# Side-chain replacements in a minibinder against Protection of telomeres 1

The target is the Protection of telomeres 1 protein of *Rhizophora mucronata*, possibly a single domain of it.

Target sequence: MANRDDCNFLSTRCALRCLNEKVSIFAVVMEVGLPRKSRGTDWYRTMKITDESLPQSGMAVNFFEQSVELLPHVLALGDIIVLCDVRMTHHNGEVFAVFNKKSSSFGLYRGKDGDRNDIFPYQVSLRFLPRHLDLKFIAGLRKWLMNFQVDEEQCLDFVW

Starting binder sequence: DEAYREELKAKVIEMLESFTPEIKEYLKSYGFSLADLYRLVPSSNSRQLRQMYNALKNIARYFAEREEQ

Here is the predicted structure of the unmutated complex.
């Protein structure tokens, strides 16, 4: 039941306004932190993601998993992530999403070098099932990435 | 190389043919056409075939683990 895709998909801008709620997001990966051991037994990794609604600033996601291998392993910045059922959290004046190993899921897709034949993710979390419907949003982000490359070149002083 | 690509094609086809009715129902209900998947195989390069194989394997694993519960 929890893995059925009843997800409430929002833009990154709208997600930042949904404190303490579960949200789902299609986004481009801008930054990925190194894996780190948390205080408990979990490993965690930070990520910054973006879409057309927050093209420069993006939003942060903190991933918690049982092992390093289960964390998202992004092949290239600009790749696409589908996040399902992450919880929007506020701490010390910052708003970010938290990926929970038991209730959240993700799928990673090729970004700029993906084409119509790239219909499957190259990494999934344990409970992620790809959907054909996701492909139109992924294609939209791939197209935006092509246009974003022009904007990025004009804004060279910004991080990615 | 072409030999590696042909090996990957065979692996993907074998997996598609081995899918249980439960996996086929997942594909249908989530909008995937099995016929289109079969057509995709010959048009895919080695990277795409490897990713397809791994994704299909992960789908099969998902359903096998659900059966154990």
């Amino acid at each position: 039941m929890a893995n059925r895709d009843d997800c409430n998909f929002l833009s990154t801008r709208c997600a930042l306004r949904c404190l303490n709620e579960k949200v789902s997001i299609f986004a481009v990966v801008m930054e990925v932190g190194l894996p780190r051991k948390s205080r408990g037994t979990d490993w965690y990794r930070t990520m910054k993601i973006t879409d057309e609604s927050l093209p420069q600033s993006g939003m942060a996601v903190n991933f918690f998993e049982q092992s390093v291998e289960l964390l998202p392993h992004v092949l290239a910045l600009g790749d696409i992530i589908v996040l399902c059922d992450v919880r929007m959290t506020h701490h010390n004046g910052e708003v970010f999403a938290v990926f929970n190993k038991k209730s959240s899921s993700f799928g990673l897709y090729r970004g700029k070098d993906g084409d119509r034949n790239d219909i499957f993710p190259y990494q999934v979390s344990l409970r992620f099932l790809p959907r054909h419907l996701d492909l139109k949003f992924i294609a939209g982000l791939r197209k935006w990435l092509m246009n974003f490359q022009v904007d990025e070149e004009q804004c060279l002083d910004f991080v990615w | 190389d072409e030999a590696y690509r042909e090996e990957l094609k065979a692996k993907v086809i074998e997996m598609l043919e081995s899918f249980t009715p439960e996996i086929k129902e997942y594909l249908k209900s989530y909008g995937f056409s099995l016929a289109d998947l079969y057509r995709l195989v010959p048009s895919s390069n080695s990277r795409q075939l490897r990713q397809m194989y791994n994704a299909l394997k992960n789908i099969a694993r998902y359903f096998a683990e659900r059966e154990e519960q």

All structures and outcomes here come from computed predictions of the interface, and no affinity was measured.

## 1. Asn58 to His

The binder's Asn58, in helix 4, lay against the target's Val124. Replacing it with His was predicted to improve binding, and this variant became the running best. His58 kept Val124, reached the target's Leu126 and hydrogen-bonded to the backbone of its Phe128. The ring probably suited a site offering both nonpolar side chains and an available backbone group.

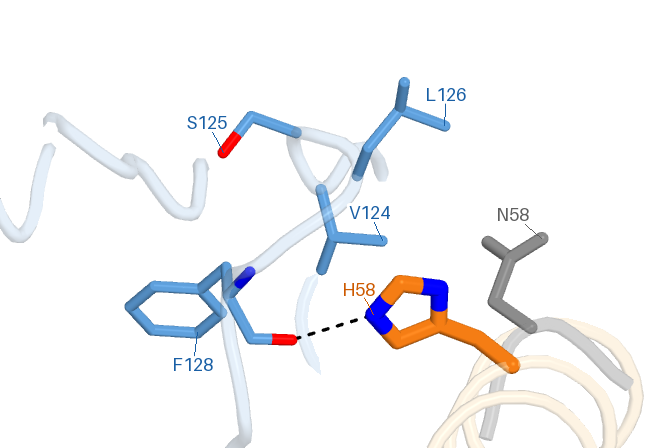
Asn58 to His beside target Val124, Leu126 and Phe128, with the old side chain gray, the new one orange and target residues blue. Here and below, any dashes link polar atoms that lie close in one sampled model; a bond that most other predictions lack is treated as absent in the text.

## 2. Ala55 to Glu

Ala55, in helix 4, rested on the target's Phe120. With Glu there, predicted binding was much weaker. The longer side chain touched target Phe120, Pro121 and Pro130, while the binder's Ile59 lost Pro130. Burying a carboxylate among nonpolar rings probably cost more than the added contact repaid.

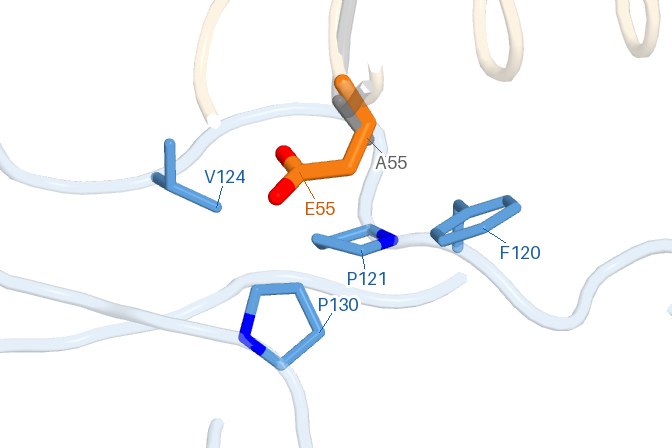
Ala55 to Glu, with target Phe120, Pro121, Val124 and Pro130.

## 3. Tyr30 to Gln

Tyr30, in helix 2, leaned on target Arg131 and made a backbone-to-backbone hydrogen bond with target His132. Gln was predicted to be tolerated, with no real gain, and was not kept. Both interactions survived, which suggests that neither required an aromatic ring.

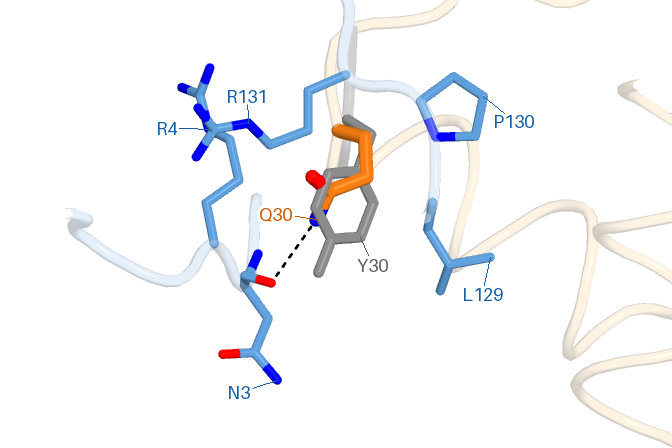
Tyr30 to Gln, with target Leu129, Pro130 and Arg131.

## 4. Ser44 to His and Leu56 to Arg

Ser44, in a loop, only grazed target Asn117, while Leu56 in helix 4 contacted target Phe120. Changing them to His and Arg, respectively, was predicted to be severely damaging. The variant could not be placed reliably on the target. A charge at the nonpolar position 56 was a plausible cause, but the effects of the replacements could not be separated.

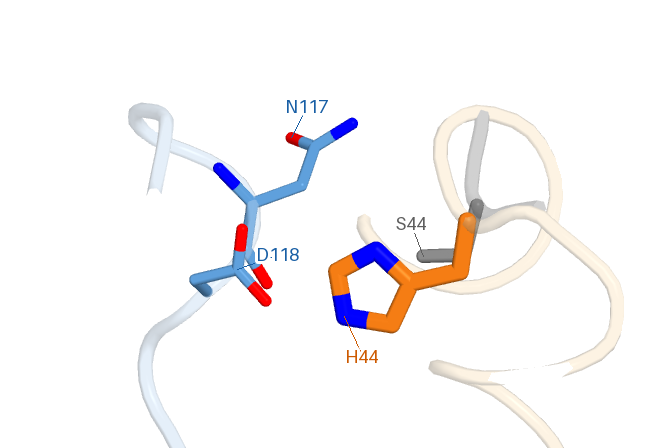
Ser44 to His, overlaid on the earlier design's pose, with target Asn117 and Asp118.

## 5. Ala55 to Asp and Phe63 to Val

This variant put Asp in place of Ala55, which faced target Phe120, and Val in place of Phe63, a helix 4 residue with no consistent target contact in the running best. It ranked far lower, and its binding geometry was uncertain. As with Glu55, an acid beside Phe120 was a likely problem, although Val63 may have contributed.

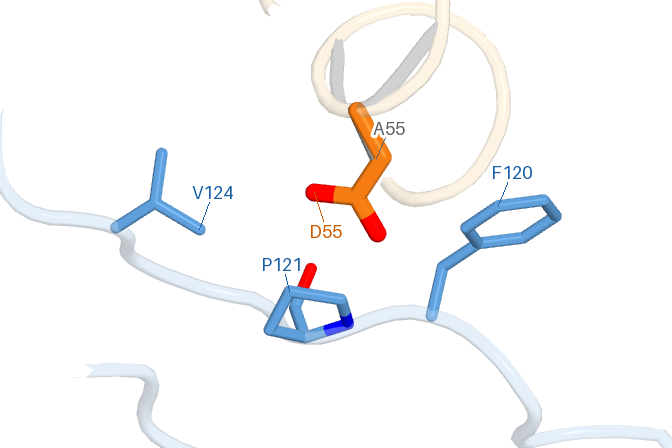
Ala55 to Asp, overlaid on the earlier design's pose, with target Phe120, Pro121 and Val124.

## 6. Arg66 to Met

Arg66, near the end of helix 4, had no lasting contact with the target. Met left predicted binding essentially unchanged, and the running best stood. Met66 did not engage the target either, so the chemistry here seemed to matter little.

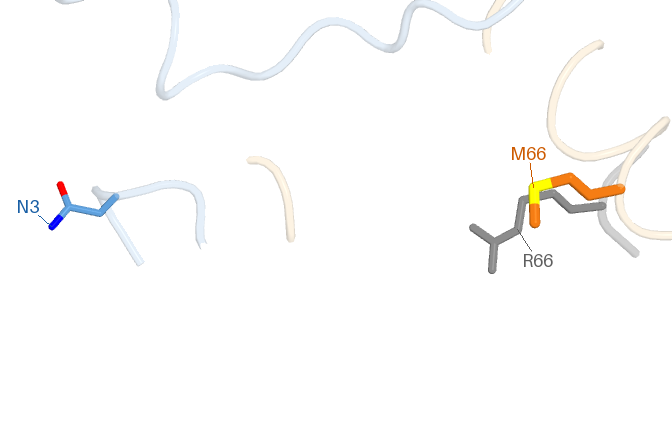
Arg66 to Met, with target Asn3.

## 7. Phe32 to Leu

Phe32, in the loop between helices 2 and 3, nestled among target Ile119, Phe120, Pro130, Arg131 and His132. Leu was predicted to impair binding sharply. It retained only Ile119 and Phe120, and the binder's Tyr30 shifted its contacts and lost the backbone bond to His132. Hydrophobicity alone seemed insufficient: a broad, flat ring was probably needed to span both stretches of the target chain.

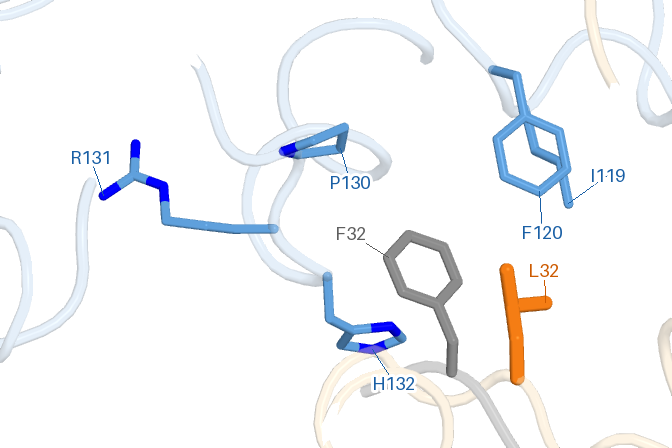
Phe32 to Leu, with target Ile119, Phe120, Pro130, Arg131 and His132.

## 8. Tyr26 to Phe and Arg66 to Leu

Tyr26 in helix 2 became Phe, and Arg66 became Leu; neither old residue touched the target consistently in the running best. The pair was predicted to be advantageous, and both were carried forward. Phe26 settled against target Leu129, while Leu66 made no regular contact. Removing the hydroxyl may have helped the ring meet a nonpolar partner, but neither replacement was tested alone.

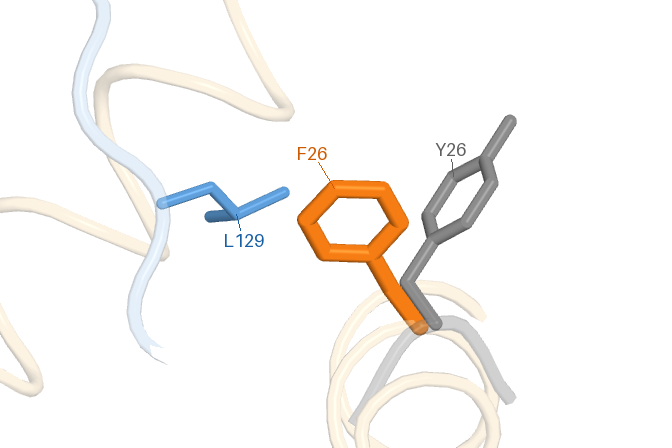
Tyr26 to Phe, with target Leu129.

## 9. Leu56 to Gln

Leu56, a neighbor of target Phe120, was now replaced on its own, by Gln. The variant ranked far below the running best. Gln56 no longer held Phe120, and the binder's Ile59 lost target Leu129 and Pro130. A polar group here probably disturbed the nonpolar packing around helix 4, a reading that also fitted the Arg56 variant.

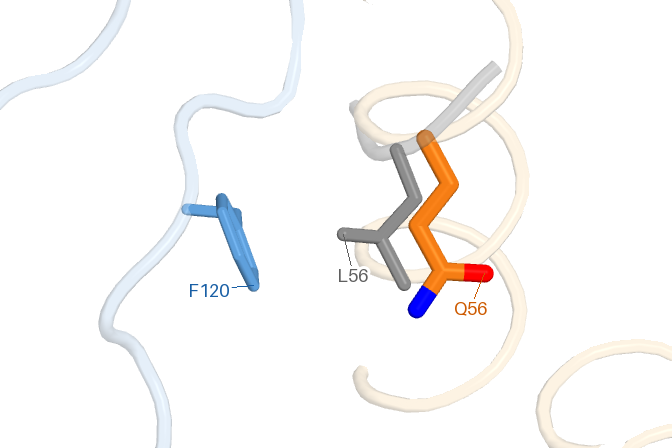
Leu56 to Gln, with target Phe120.

## 10. Gln48 to Tyr

Gln48, early in helix 4, hydrogen-bonded to target Asp115 and Asp118 and touched target Asn117. Tyr made predicted binding far weaker, leaving no trustworthy model of the complex. A glutamine amide can donate hydrogen bonds to neighboring carboxylates, an arrangement that a bulky phenol probably could not reproduce.

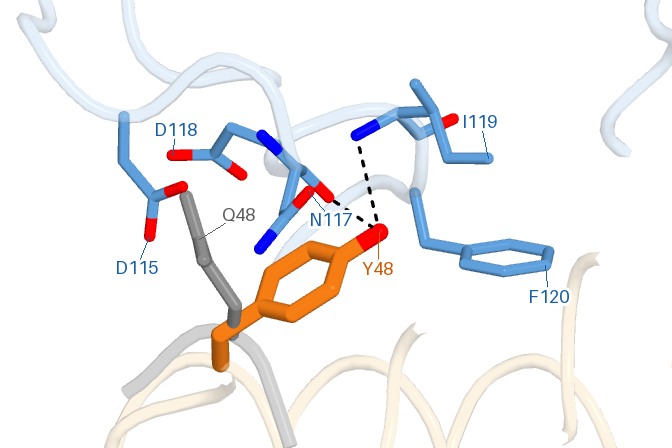
Gln48 to Tyr, with target Asp115, Asn117 and Asp118.

## 11. Arg47 to Tyr and Gln51 to Glu

In helix 4, Arg47 formed a salt bridge with target Asp118, despite lying near the like-charged target Arg110. Gln51 hydrogen-bonded to the same aspartate and contacted target Tyr122. Replacing Arg47 with Tyr and Gln51 with Glu was predicted to be highly damaging, and no dependable binding mode emerged. Together they removed a positive partner of Asp118 and introduced a negative neighbor; either could have been responsible.

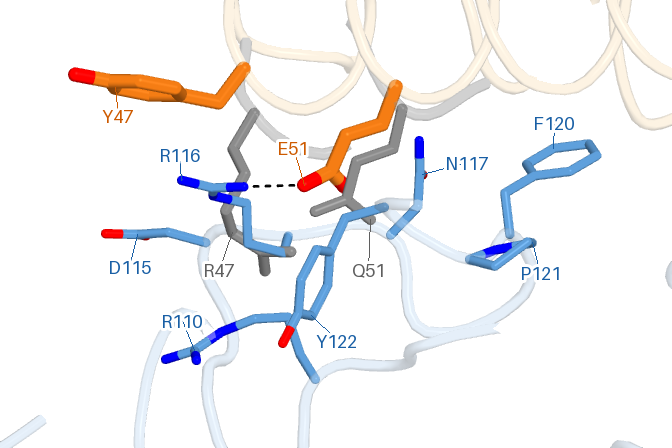
Arg47 to Tyr and Gln51 to Glu, with target Arg110, Asp115, Asn117 and Tyr122.

## 12. Phe32 to Met and Leu40 to Val

Phe32, which reached from target Ile119 across to His132, became Met. Leu40 in helix 3, against target Asn117 and Ile119, became Val. This combination ranked much lower. Met32 kept only Ile119, Val40 kept only Asn117, and the binder's Tyr30 again lost its backbone bond. The resemblance to Leu32 pointed toward the missing ring, though the shorter Val40 may have added to the loss.

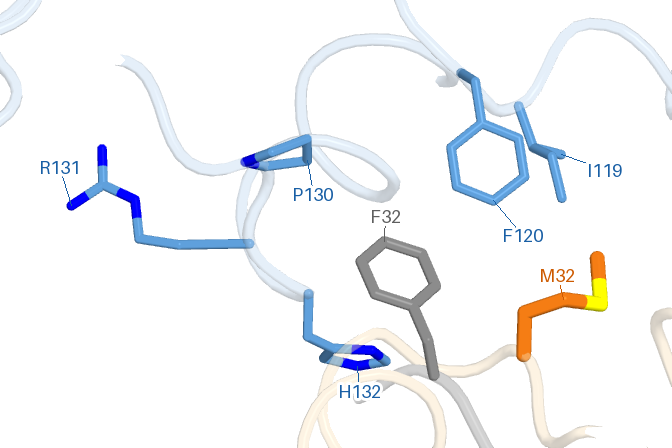
Phe32 to Met, with target Ile119, Phe120, Pro130, Arg131 and His132.

## 13. Gln51 to Met

Gln51, with its hydrogen bond to target Asp118 and its contact with target Tyr122, was changed to Met. Predicted binding was weaker. Met51 still touched Tyr122 but could not donate a hydrogen bond. A neutral polar side chain probably suited the neighborhood of the aspartate better.

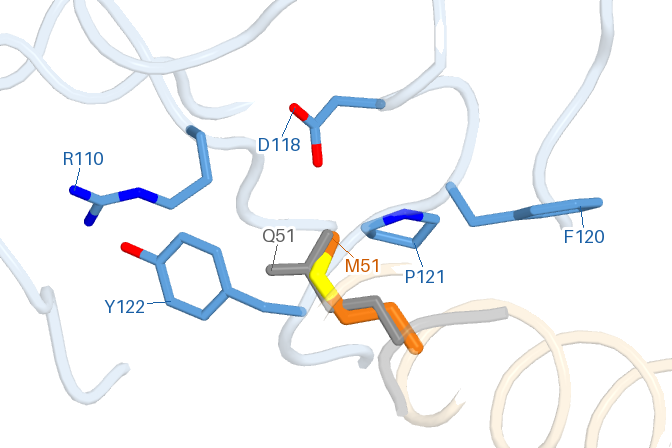
Gln51 to Met, with target Asp118, Phe120 and Tyr122.

## 14. Phe32 to Gln

Here Gln replaced Phe32 between the target's Ile119–Phe120 and Pro130–His132 stretches. The change was predicted to impair binding greatly. Gln32 reached only Ile119. The binder's Tyr30 picked up target Ile119, Phe120 and Pro130 but gave up its bond to His132, a rearrangement that apparently could not make up for the ring.

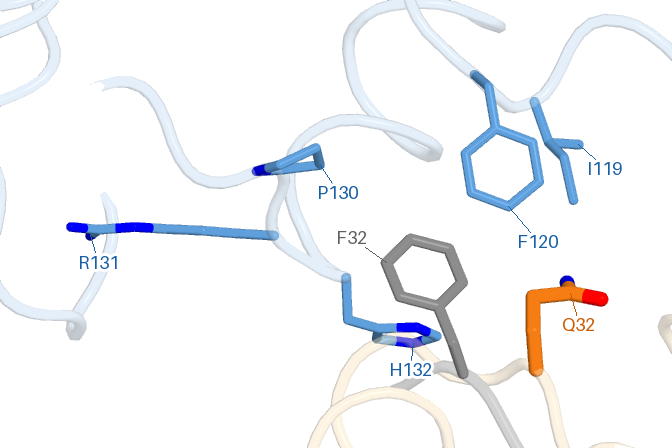
Phe32 to Gln, with target Ile119, Phe120, Pro130, Arg131 and His132.

## 15. Leu37 to Phe

Leu37, in helix 3, also bordered target Phe120. The Phe variant ranked far lower. Phe37 still met Phe120, while the binder's Leu56 lost that contact and its Ile59 lost target Leu129. Crowding by the larger ring was possible, but these modest contact changes did not explain so large a drop.

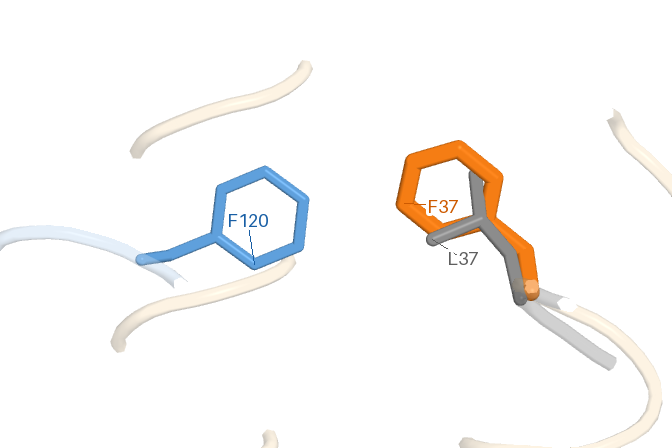
Leu37 to Phe, with target Phe120.

## 16. Phe32 to Tyr and Met52 to Tyr

Tyr replaced both Phe32, which bridged target Phe120 and Pro130–His132, and Met52, which lay on Phe120 from helix 4. The pair was predicted to be tolerated, ranking about level with the running best, and was not adopted. Tyr32 kept its partners except target Ile119 and hydrogen-bonded to the backbone of Pro130 and Arg131; Tyr52 stayed on Phe120.

This supported the need for an aromatic ring at position 32. The binder's Gln51 lost its bond to target Asp118 without a net penalty, so that bond alone may not explain the Met51 result.

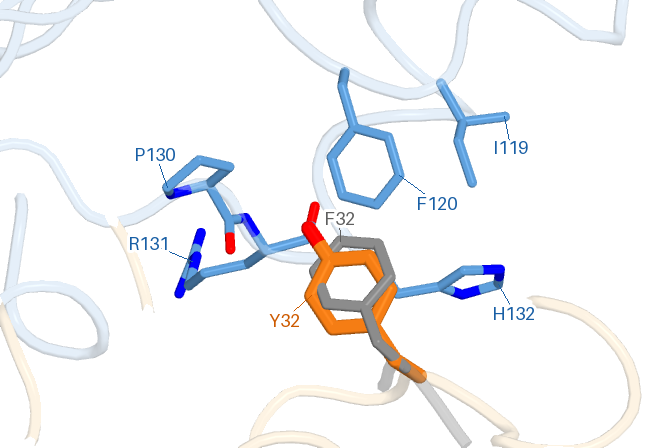
Phe32 to Tyr, with target Ile119, Phe120, Pro130, Arg131 and His132.

## 17. Tyr62 to Arg

Tyr62, in helix 4, lay along target Arg127 and Leu129. With Arg in its place, predicted binding was stronger, and the variant became the running best. Arg62 kept both partners, and the binder's Arg61 gained a hydrogen bond to the backbone of target Leu126. The flexible side chain may have let the helix settle differently, but the contacts gave no firm explanation.

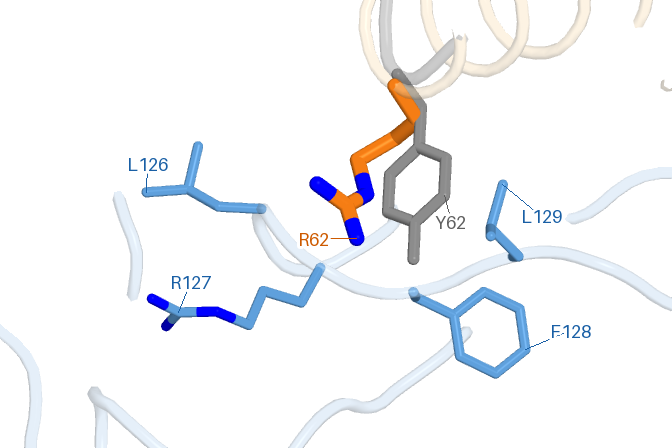
Tyr62 to Arg, with target Leu126, Arg127, Phe128 and Leu129.

## 18. Phe32 to Gln and His58 to Ile

Gln again replaced Phe32, the ring between target Phe120 and Pro130–His132. Ile replaced His58, which touched target Val124 and Leu126 and bonded to the backbone of target Phe128. The variant ranked far lower and had no well-defined position on the target. Ile cannot make a side-chain hydrogen bond, but Gln32 had already been very damaging alone, so little could be concluded about position 58.

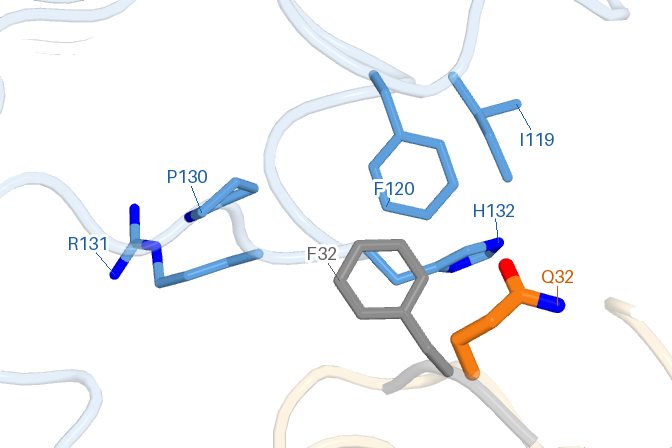
Phe32 to Gln, overlaid on the earlier design's pose, with target Ile119, Phe120, Pro130, Arg131 and His132.

## 19. Leu66 to Met

Leu66 just brushed target Leu129. Exchanging it for Met made no appreciable difference to predicted binding, and Leu was retained. Met66 was equally peripheral. The bond from the binder's Arg61 to target Leu126 disappeared, suggesting that it was not the main source of the gain with Arg62.

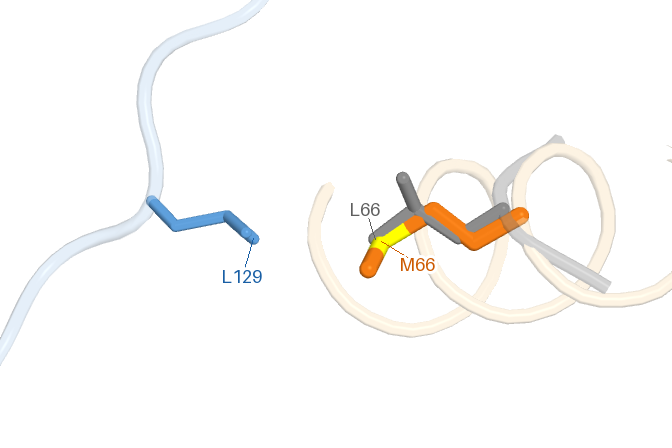
Leu66 to Met, with target Leu129.

## The best design

Variant 17 was the best overall and ranked far higher than the start, with a confidently predicted interface. It carried Tyr26 to Phe, Asn58 to His, Tyr62 to Arg and Arg66 to Leu.

Final binder sequence: DEAYREELKAKVIEMLESFTPEIKEFLKSYGFSLADLYRLVPSSNSRQLRQMYNALKHIARRFAELEEQ

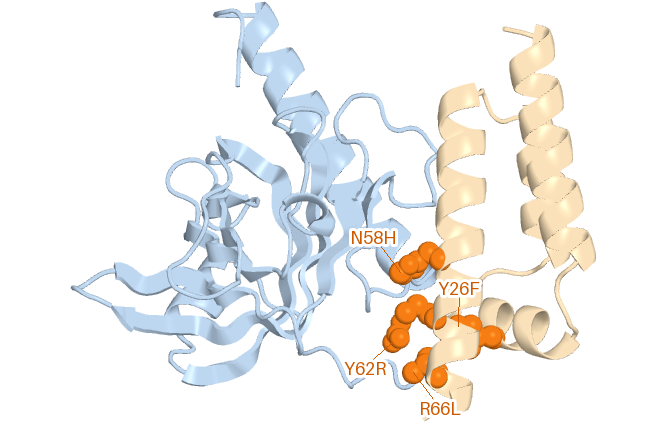
The final complex, with the target pale blue, the binder pale orange and side chains that differ from the start as orange spheres.

## What this target wants from a binder

The predictions favored a closely fitted nonpolar surround for the target's Phe120. On the binder, this meant an aromatic ring at 32 that also reached target Pro130–His132, Leu at 37 and 56, and a small Ala at 55. Met served at 52, and Tyr was accepted there alongside Tyr32.

Toward the target's Asp115 and Asp118, the predictions favored keeping the binder's hydrogen-bond donors Arg47, Gln48 and Gln51. Along the target's Val124–Leu129 stretch, they favored His58 and Arg62, with Phe26 against Leu129, although Phe26 was only tested together with Leu66. Binder positions 30 and 66 accepted the alternatives tried.

The binder changes to avoid, on these predictions, were a non-aromatic residue at 32, an acid at 55, a polar or charged residue at 56, a bulky ring at 37 or 48, and Met at 51.